Client: The target is an ester cyclase from the Asgard group: MTNKKYQDLVREMYIAFNNRDWDGWTKYFDDKTIDYVPSLKEPLIGRKIIRENNKEFVKAIPNVKSEMTNIFGQDNWVCAQGIVTVTYVATKKSFRVPVCMIVKFEGDTVREIHEYFDQLSFQT

The starting binder is a nanobody: QVQLVESGGGLVQAEGSLRLSCLVSGDAKNLLFIGWYRQAPGKQREFVARILNFGITEYADSVRGRFTISKDNSKKTLYLQMGSLQPEDTAVYYCRLRGADDYWGQGTQVTVSS

Backbone model:
């Protein structure tokens, strides 16, 4: 599988996120997929828990949007840069958070996700 | 296994303040969030505040602006700073850690007198 094909799969994930399509977001995940999140001492492991984490995230900030601003990769690695836009309903304050998601593929499966962002950006 | 121990509850006059603490022992797998819930006499347990992954905080509308949730990872402690307390805030307050498993503390009583 070419790196262009891997980049297309990551583009599908971005579309699925904005459509709240968690089956689509985790389409290429399995029970061994690892999501390294900056706020966690231990990563999230498995398609099921990663899907639940996304549901909780959007429940907390239901108007969140994710926009990919750049994508590139080499071999079985893809780097997606983007902006997450959050508007808190109660305060009406909006934040634009630069994020980076690095995805490692193993065959057609997402093996690892590495998420990078400043956690302080979500504090009101 | 994860254990949660709440402290800091007590009797306080209306408009007063309290800080609740929740000491977390053990390591949770697949952590999703940690937070506070409360149960008043004769009512269902209700959400108060939580901290999700990514550092996002969420508050129930009834406490927004009066309560502040925070954590100190070095002390493995979750806090709830409660201000402008009203009699309606009287409840048992529970610490909750949601991960691969769902963990609850034993609760700490908060009583707000008029």

Where do they meet?

Consultant: Along a helical stretch of the target carrying Ile49, Glu52, Glu56 and Phe57, and on neighboring loops that include Leu40, Leu44 and Phe117. Numbering runs sequentially along each chain, with no antibody scheme. Every structure and binding outcome here is computed from models, not measured.

Client: The binder's Leu32 in CDR1 touches target Ile49, Glu52 and Asn53. Its Phe54 in CDR2 meets target Val37, Phe57 and Phe117. What's L32I+F54Y likely to do to binding?

Consultant: Likely enhance it, so this variant becomes the current lead. Ile32 trades target Asn53 for Glu56. Tyr54 keeps the ring's contacts, adds target Phe122 and hydrogen-bonds to Glu115. That bond may help, though the swaps come together.

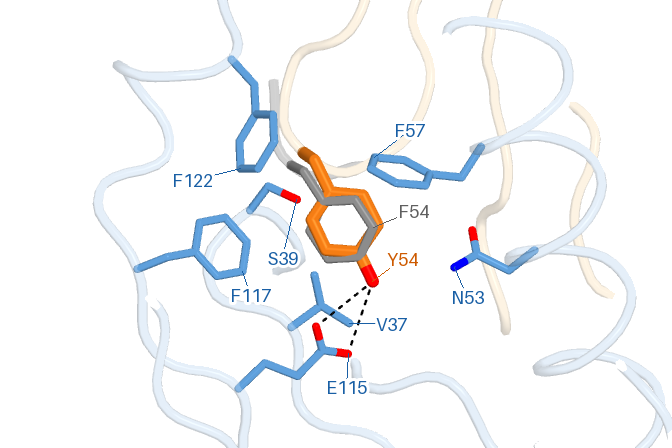
F54Y near target Phe57, Glu115 and Phe117, with the old side chain gray, the new one orange and target residues blue. Here and below, any dashes link polar atoms that lie close in one sampled model; the text goes by what most predictions agree on, which may be fewer bonds.

Client: Ile32 lies against target Ile49, Glu52 and Glu56, and CDR2's Leu52 against Glu56 and Ala60. Will I32T+L52I let the binder engage more strongly?

Consultant: No, far less strongly, the predictions say, and no reliable pose emerges. Threonine's polarity or isoleucine's different branching could spoil the packing.

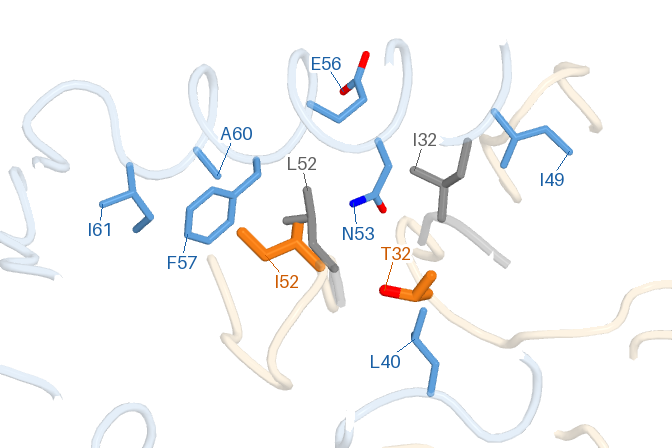
I32T+L52I near target Ile49, Glu56 and Ala60.

Client: Glu58 in CDR2 rests on target Ala60, and Asp would replace CDR3's Ala100, which grazes target Ile49. Is E58D+A100D likely to be harmful?

Consultant: No, likely beneficial, and both swaps join the current lead. The aspartates touch the same residues as before, so the contacts don't explain the gain.

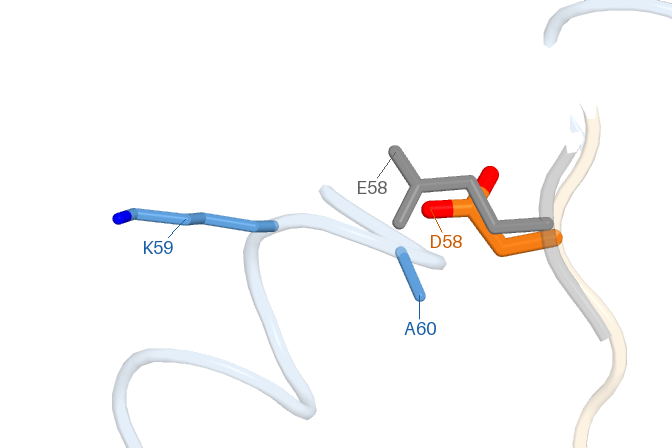
E58D beside target Lys59 and Ala60.

Client: How would you describe the impact of I32A, at the binder position facing target Ile49, Glu52 and Glu56?

Consultant: Strongly negative, most likely, with no dependable pose. Alanine is probably too short to cover that helix surface.

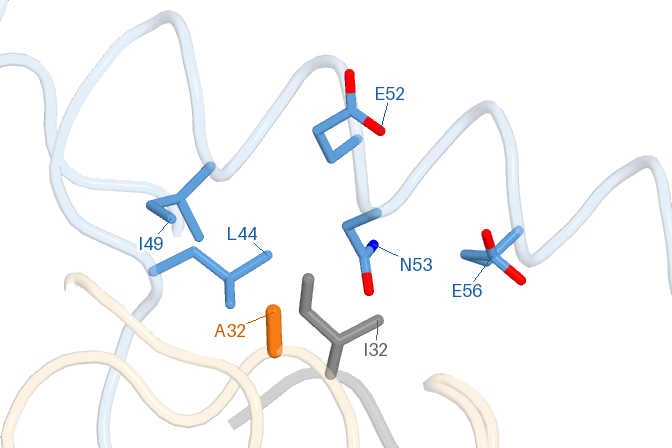
I32A facing target Ile49, Glu52 and Glu56.

Client: CDR2's Gly55 only brushes target Ser39, Phe122 and Gln123. Suppose G55V were introduced. What would happen?

Consultant: Probably little change, so the current lead stays. Val55 settles against target Ser39, while nearby contacts come and go, perhaps canceling out.

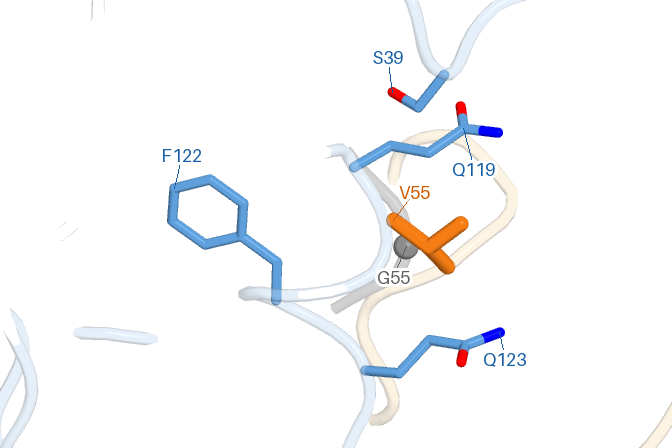
G55V near target Ser39, Phe122 and Gln123.

Client: CDR1's Asn30 touches target Leu44 and Ile49 and bonds to the Ile45 backbone. Tyr54 contacts target Val37, Phe57 and Phe117 and bonds to Asn53 and Glu115. What's N30R+Y54G likely to do?

Consultant: Likely diminish binding sharply. Arg30 keeps the backbone bond but loses target Leu44, and Gly54 hardly reaches anything. The missing ring is my suspect, though it isn't isolated.

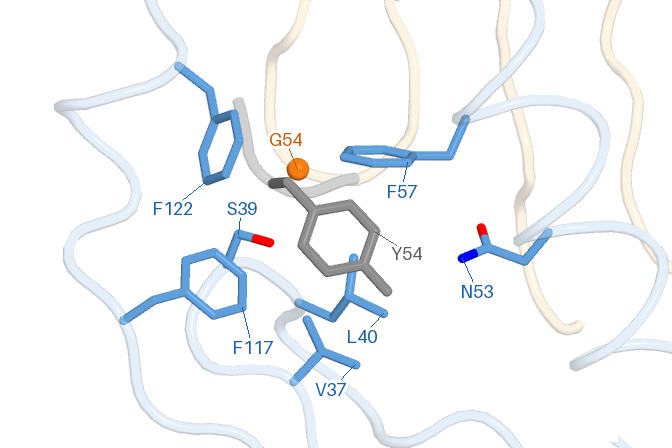
Y54G near target Val37, Phe57 and Phe117.

Client: The binder's Asn53 in CDR2 touches target Leu40 and hydrogen-bonds to the target's own Asn53. Will N53Y strengthen engagement?

Consultant: Yes, it is predicted to, making this the current lead. Tyr53 spans target Val37, Leu40, Leu44 and Asn53 and bonds to the Glu42 backbone. A large ring with a hydrogen-bond donor seems to suit this mostly hydrophobic patch.

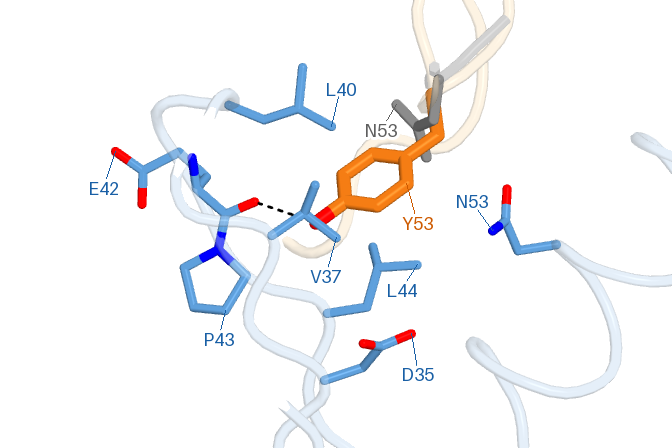
N53Y among target Val37, Leu40, Glu42 and Leu44.

Client: Asn30 now contacts target Leu44, Ile45 and Ile49, keeping its backbone bond, while the binder's Leu31 skims Leu44. Is N30L+L31Y likely to be harmful?

Consultant: Yes, likely very harmful, with no trustworthy pose. Leucine's side chain cannot hydrogen-bond, and tyrosine may crowd the loop. Either could be responsible.

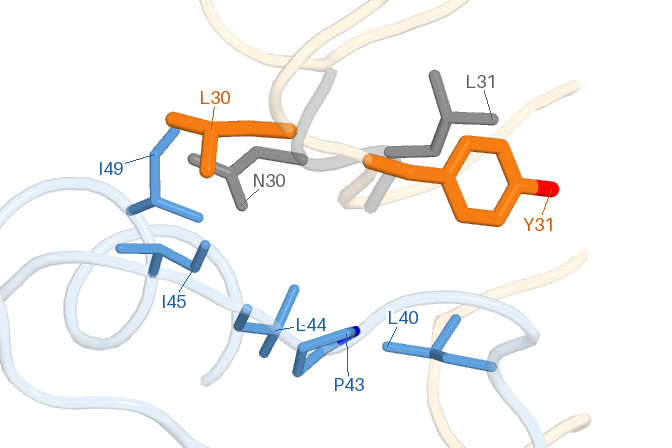
N30L+L31Y near target Leu44, Ile45 and Ile49.

Client: Tyr53 covers the target's Leu40 patch, and CDR3's Arg98 forms a salt bridge with target Glu52. How would you describe the impact of Y53L+R98Y?

Consultant: Heavily negative, most likely. The pose shifts, Leu53 moves to target Asn53, Asn54 and Phe57, and the salt bridge disappears. Asn30 also leaves target Ile45, so several losses probably add up.

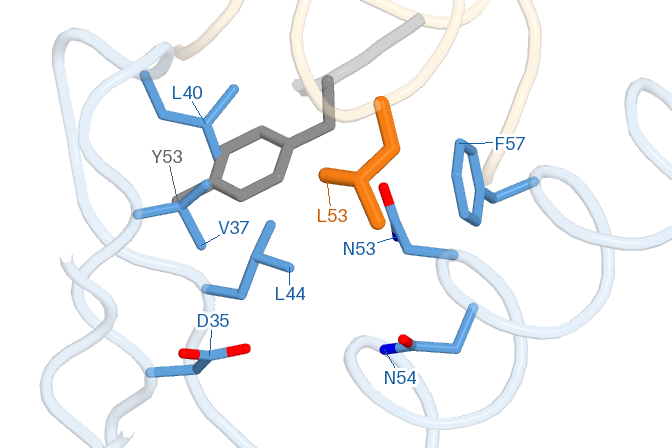
Y53L near target Leu40, Asn53 and Phe57.

Client: Tyr54 sits against target Phe57 and Phe117 and bonds to Glu115. Suppose Y54F were introduced alone?

Consultant: Binding would probably weaken a great deal. Phe54 still fits among the target's aromatic rings, but the Glu115 bond is gone, and Tyr53 loses its bond to target Glu42. Only a hydroxyl differs, which suggests it anchors this part of CDR2.

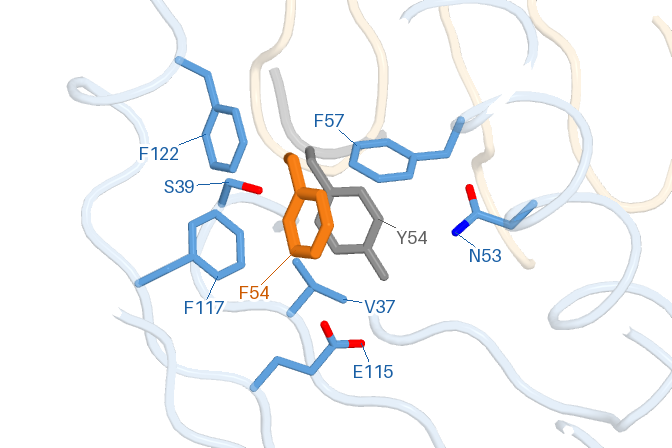
Y54F near target Phe57, Glu115 and Phe117.

Client: CDR1's Phe33 leans on target Glu56. What's F33L likely to do?

Consultant: Likely diminish binding substantially. Leu33 still touches target Glu56, but Tyr53's bond to Glu42 is lost. The ring may brace CDR2, though the contacts hardly explain so large a drop.

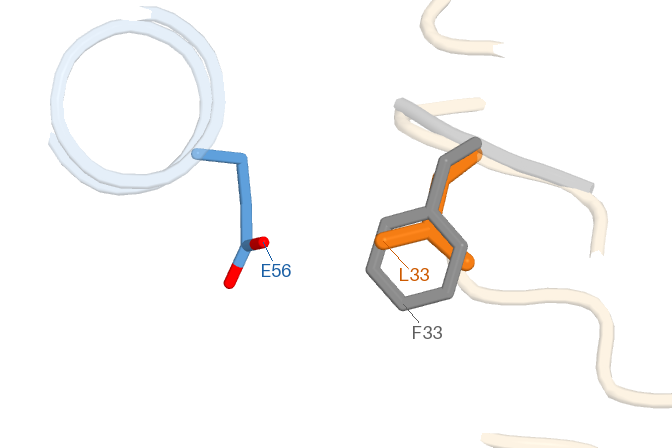
F33L beside target Glu56.

Client: CDR1's Ile34 has no lasting target contact, while Tyr53 reaches target Val37, Leu40, Glu42 and Leu44. Will I34M+Y53N give stronger engagement?

Consultant: No, it is expected to be weaker. Met34 stays off the interface, and the binder's Asn53 retreats to target Leu40 and Asn53. That plausibly undoes tyrosine's earlier gain.

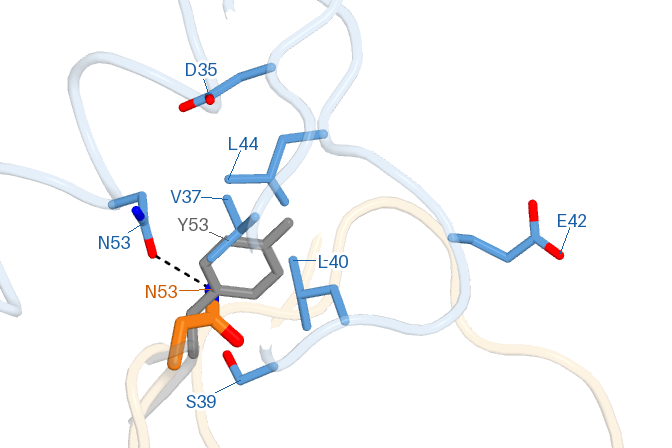
Y53N near target Leu40, Glu42 and Asn53.

Client: In CDR2, Arg50 forms a salt bridge and a backbone bond with target Glu56, and Ile56 nestles against target Phe57, Ile61 and Phe122. Is R50Y+I56D likely to be harmful?

Consultant: Yes, likely severely, and the model finds no convincing pose. One swap removes a charge pair and the other puts a charge against a hydrophobic surface. Both could be costly.

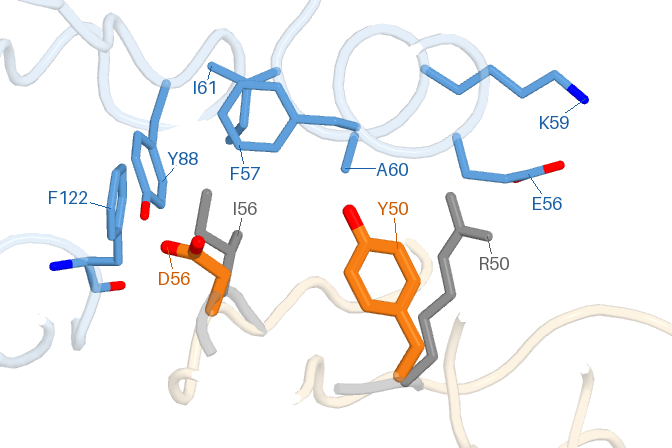
R50Y+I56D, overlaid on the current lead's pose, near target Glu56, Phe57, Ile61 and Phe122.

Client: Arg98 pairs with target Glu52, and its CDR3 neighbor Gly99 just grazes target Ile49. How would you describe the impact of R98K+G99E?

Consultant: Very negative, most likely, with the pose uncertain. Lysine keeps the positive charge, but the new glutamate might repel target Glu52 or restrict the loop.

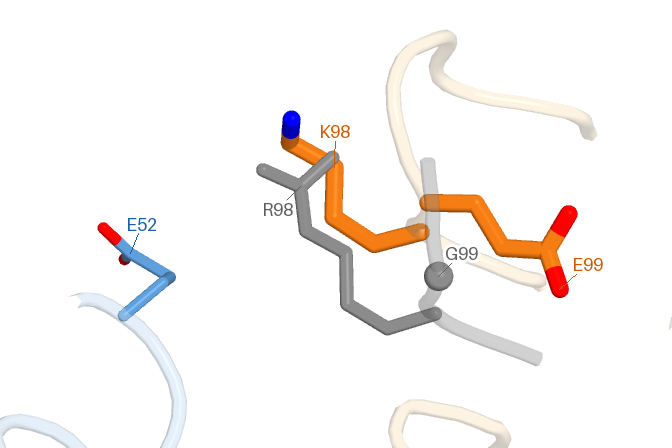
R98K+G99E near target Glu52.

Client: Tyr53 bonds to the target's Glu42 backbone, and Asp58 rests on target Ala60. Suppose Y53F+D58I were introduced?

Consultant: Binding would probably weaken greatly, with no credible pose. Phenylalanine cannot make that bond, and isoleucine removes an acid near target Lys59. The two effects can't be separated.

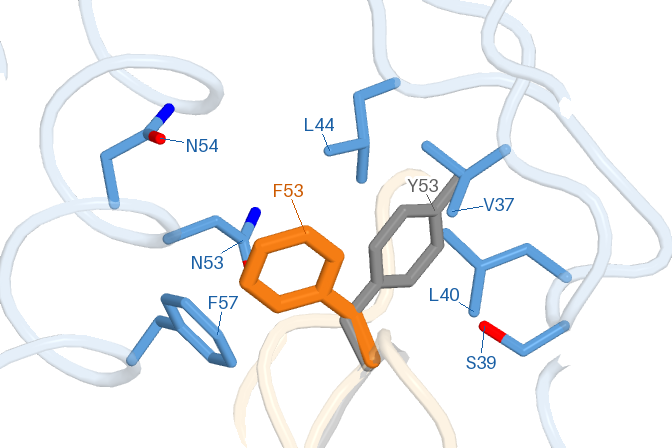
Y53F near target Val37, Leu40 and Leu44.

Client: Tyr54 contacts target Phe57, Glu115 and Phe117, with Asp58 still on target Ala60. What's Y54D+D58E likely to do?

Consultant: Likely diminish binding drastically, leaving the pose unresolved. Earlier leads accommodate Glu58, so suspicion falls on Asp54, which drops the ring and would face the target's negative Glu115.

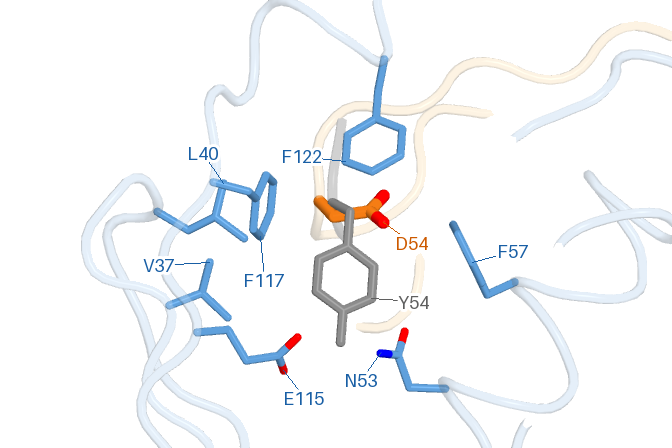
Y54D, overlaid on the current lead's pose, near target Phe57, Glu115 and Phe117.

Client: Tyr53 lies across target Val37, Leu40 and Leu44, and Arg98 bridges to target Glu52. Will Y53W+R98K let the binder engage more strongly?

Consultant: No, about as strongly by prediction, so the current lead stays. Trp53 keeps the bond to target Glu42 and adds Asp35 and Pro43, while Lys98 makes no consistent contact. The broader ring may offset the lost salt bridge, or that bridge may matter little.

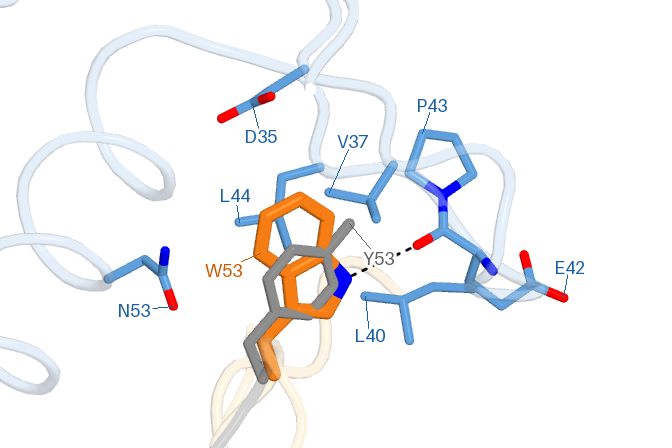
Y53W among target Asp35, Leu40, Glu42 and Pro43.

Client: Tyr53 occupies the target's Leu40 and Leu44 patch, and Asp100 brushes target Ile49. Is Y53Q+D100K likely to be harmful?

Consultant: Yes, likely very harmful. Gln53 touches target Leu40 and bonds to Ser39 and Asn53, but gives up Val37, Glu42 and Leu44. Lys100 finds no steady partner. Lost ring packing could contribute, as could the charge reversal.

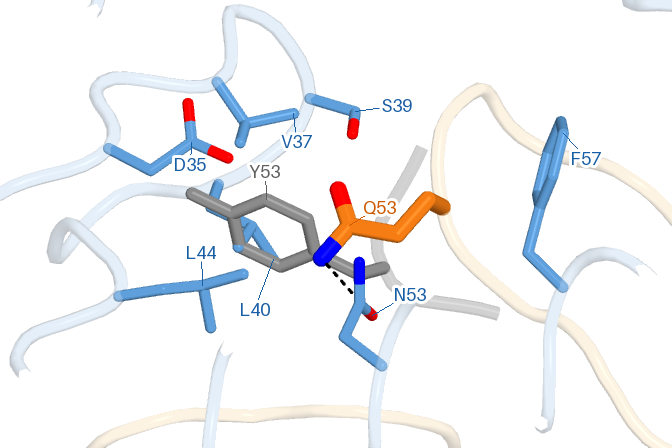
Y53Q near target Ser39, Leu40 and Asn53.

Client: Which design comes out best?

Consultant: The one carrying L32I+N53Y+F54Y+E58D+A100D, predicted to bind far better than the start, with a confidently modeled interface: QVQLVESGGGLVQAEGSLRLSCLVSGDAKNLIFIGWYRQAPGKQREFVARILYYGITDYADSVRGRFTISKDNSKKTLYLQMGSLQPEDTAVYYCRLRGDDDYWGQGTQVTVSS

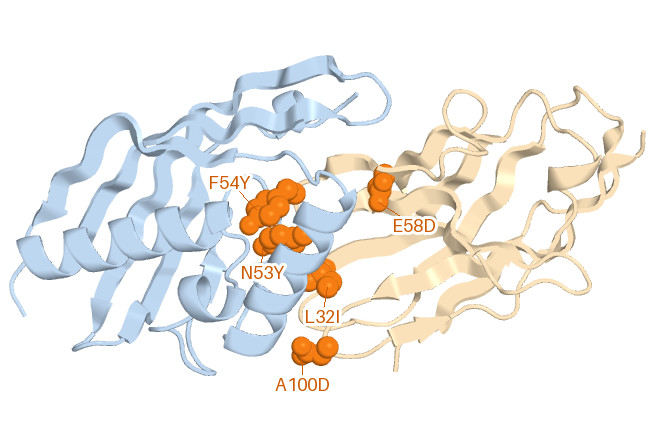
The final complex, with the target pale blue, the binder pale orange and the changed side chains as orange spheres.

Client: So what does this target want from a binder?

Consultant: The predictions favor two adjacent aromatic hydrogen-bond donors in CDR2. Position 53 suits tyrosine, or possibly tryptophan, covering target Val37, Leu40 and Leu44 and bonding to the Glu42 backbone. Position 54 suits tyrosine, with its ring against target Phe57 and Phe117 and its hydroxyl on Glu115. In CDR1, they favor a sizable aliphatic residue at 32, against target Ile49, and phenylalanine at 33.

With less direct evidence, they support keeping Asn30 by the target's Ile45 backbone, Leu52 and Arg50 at target Glu56, and Ile56 in the hydrophobic patch by target Phe57. Aspartates at 58 and 100 are favored as a pair, while position 55 and Arg98 appear more flexible. They argue against shrinking 32 or 33, removing the ring or donor at 53 or 54, and probably placing acids at 54, 56 or 99.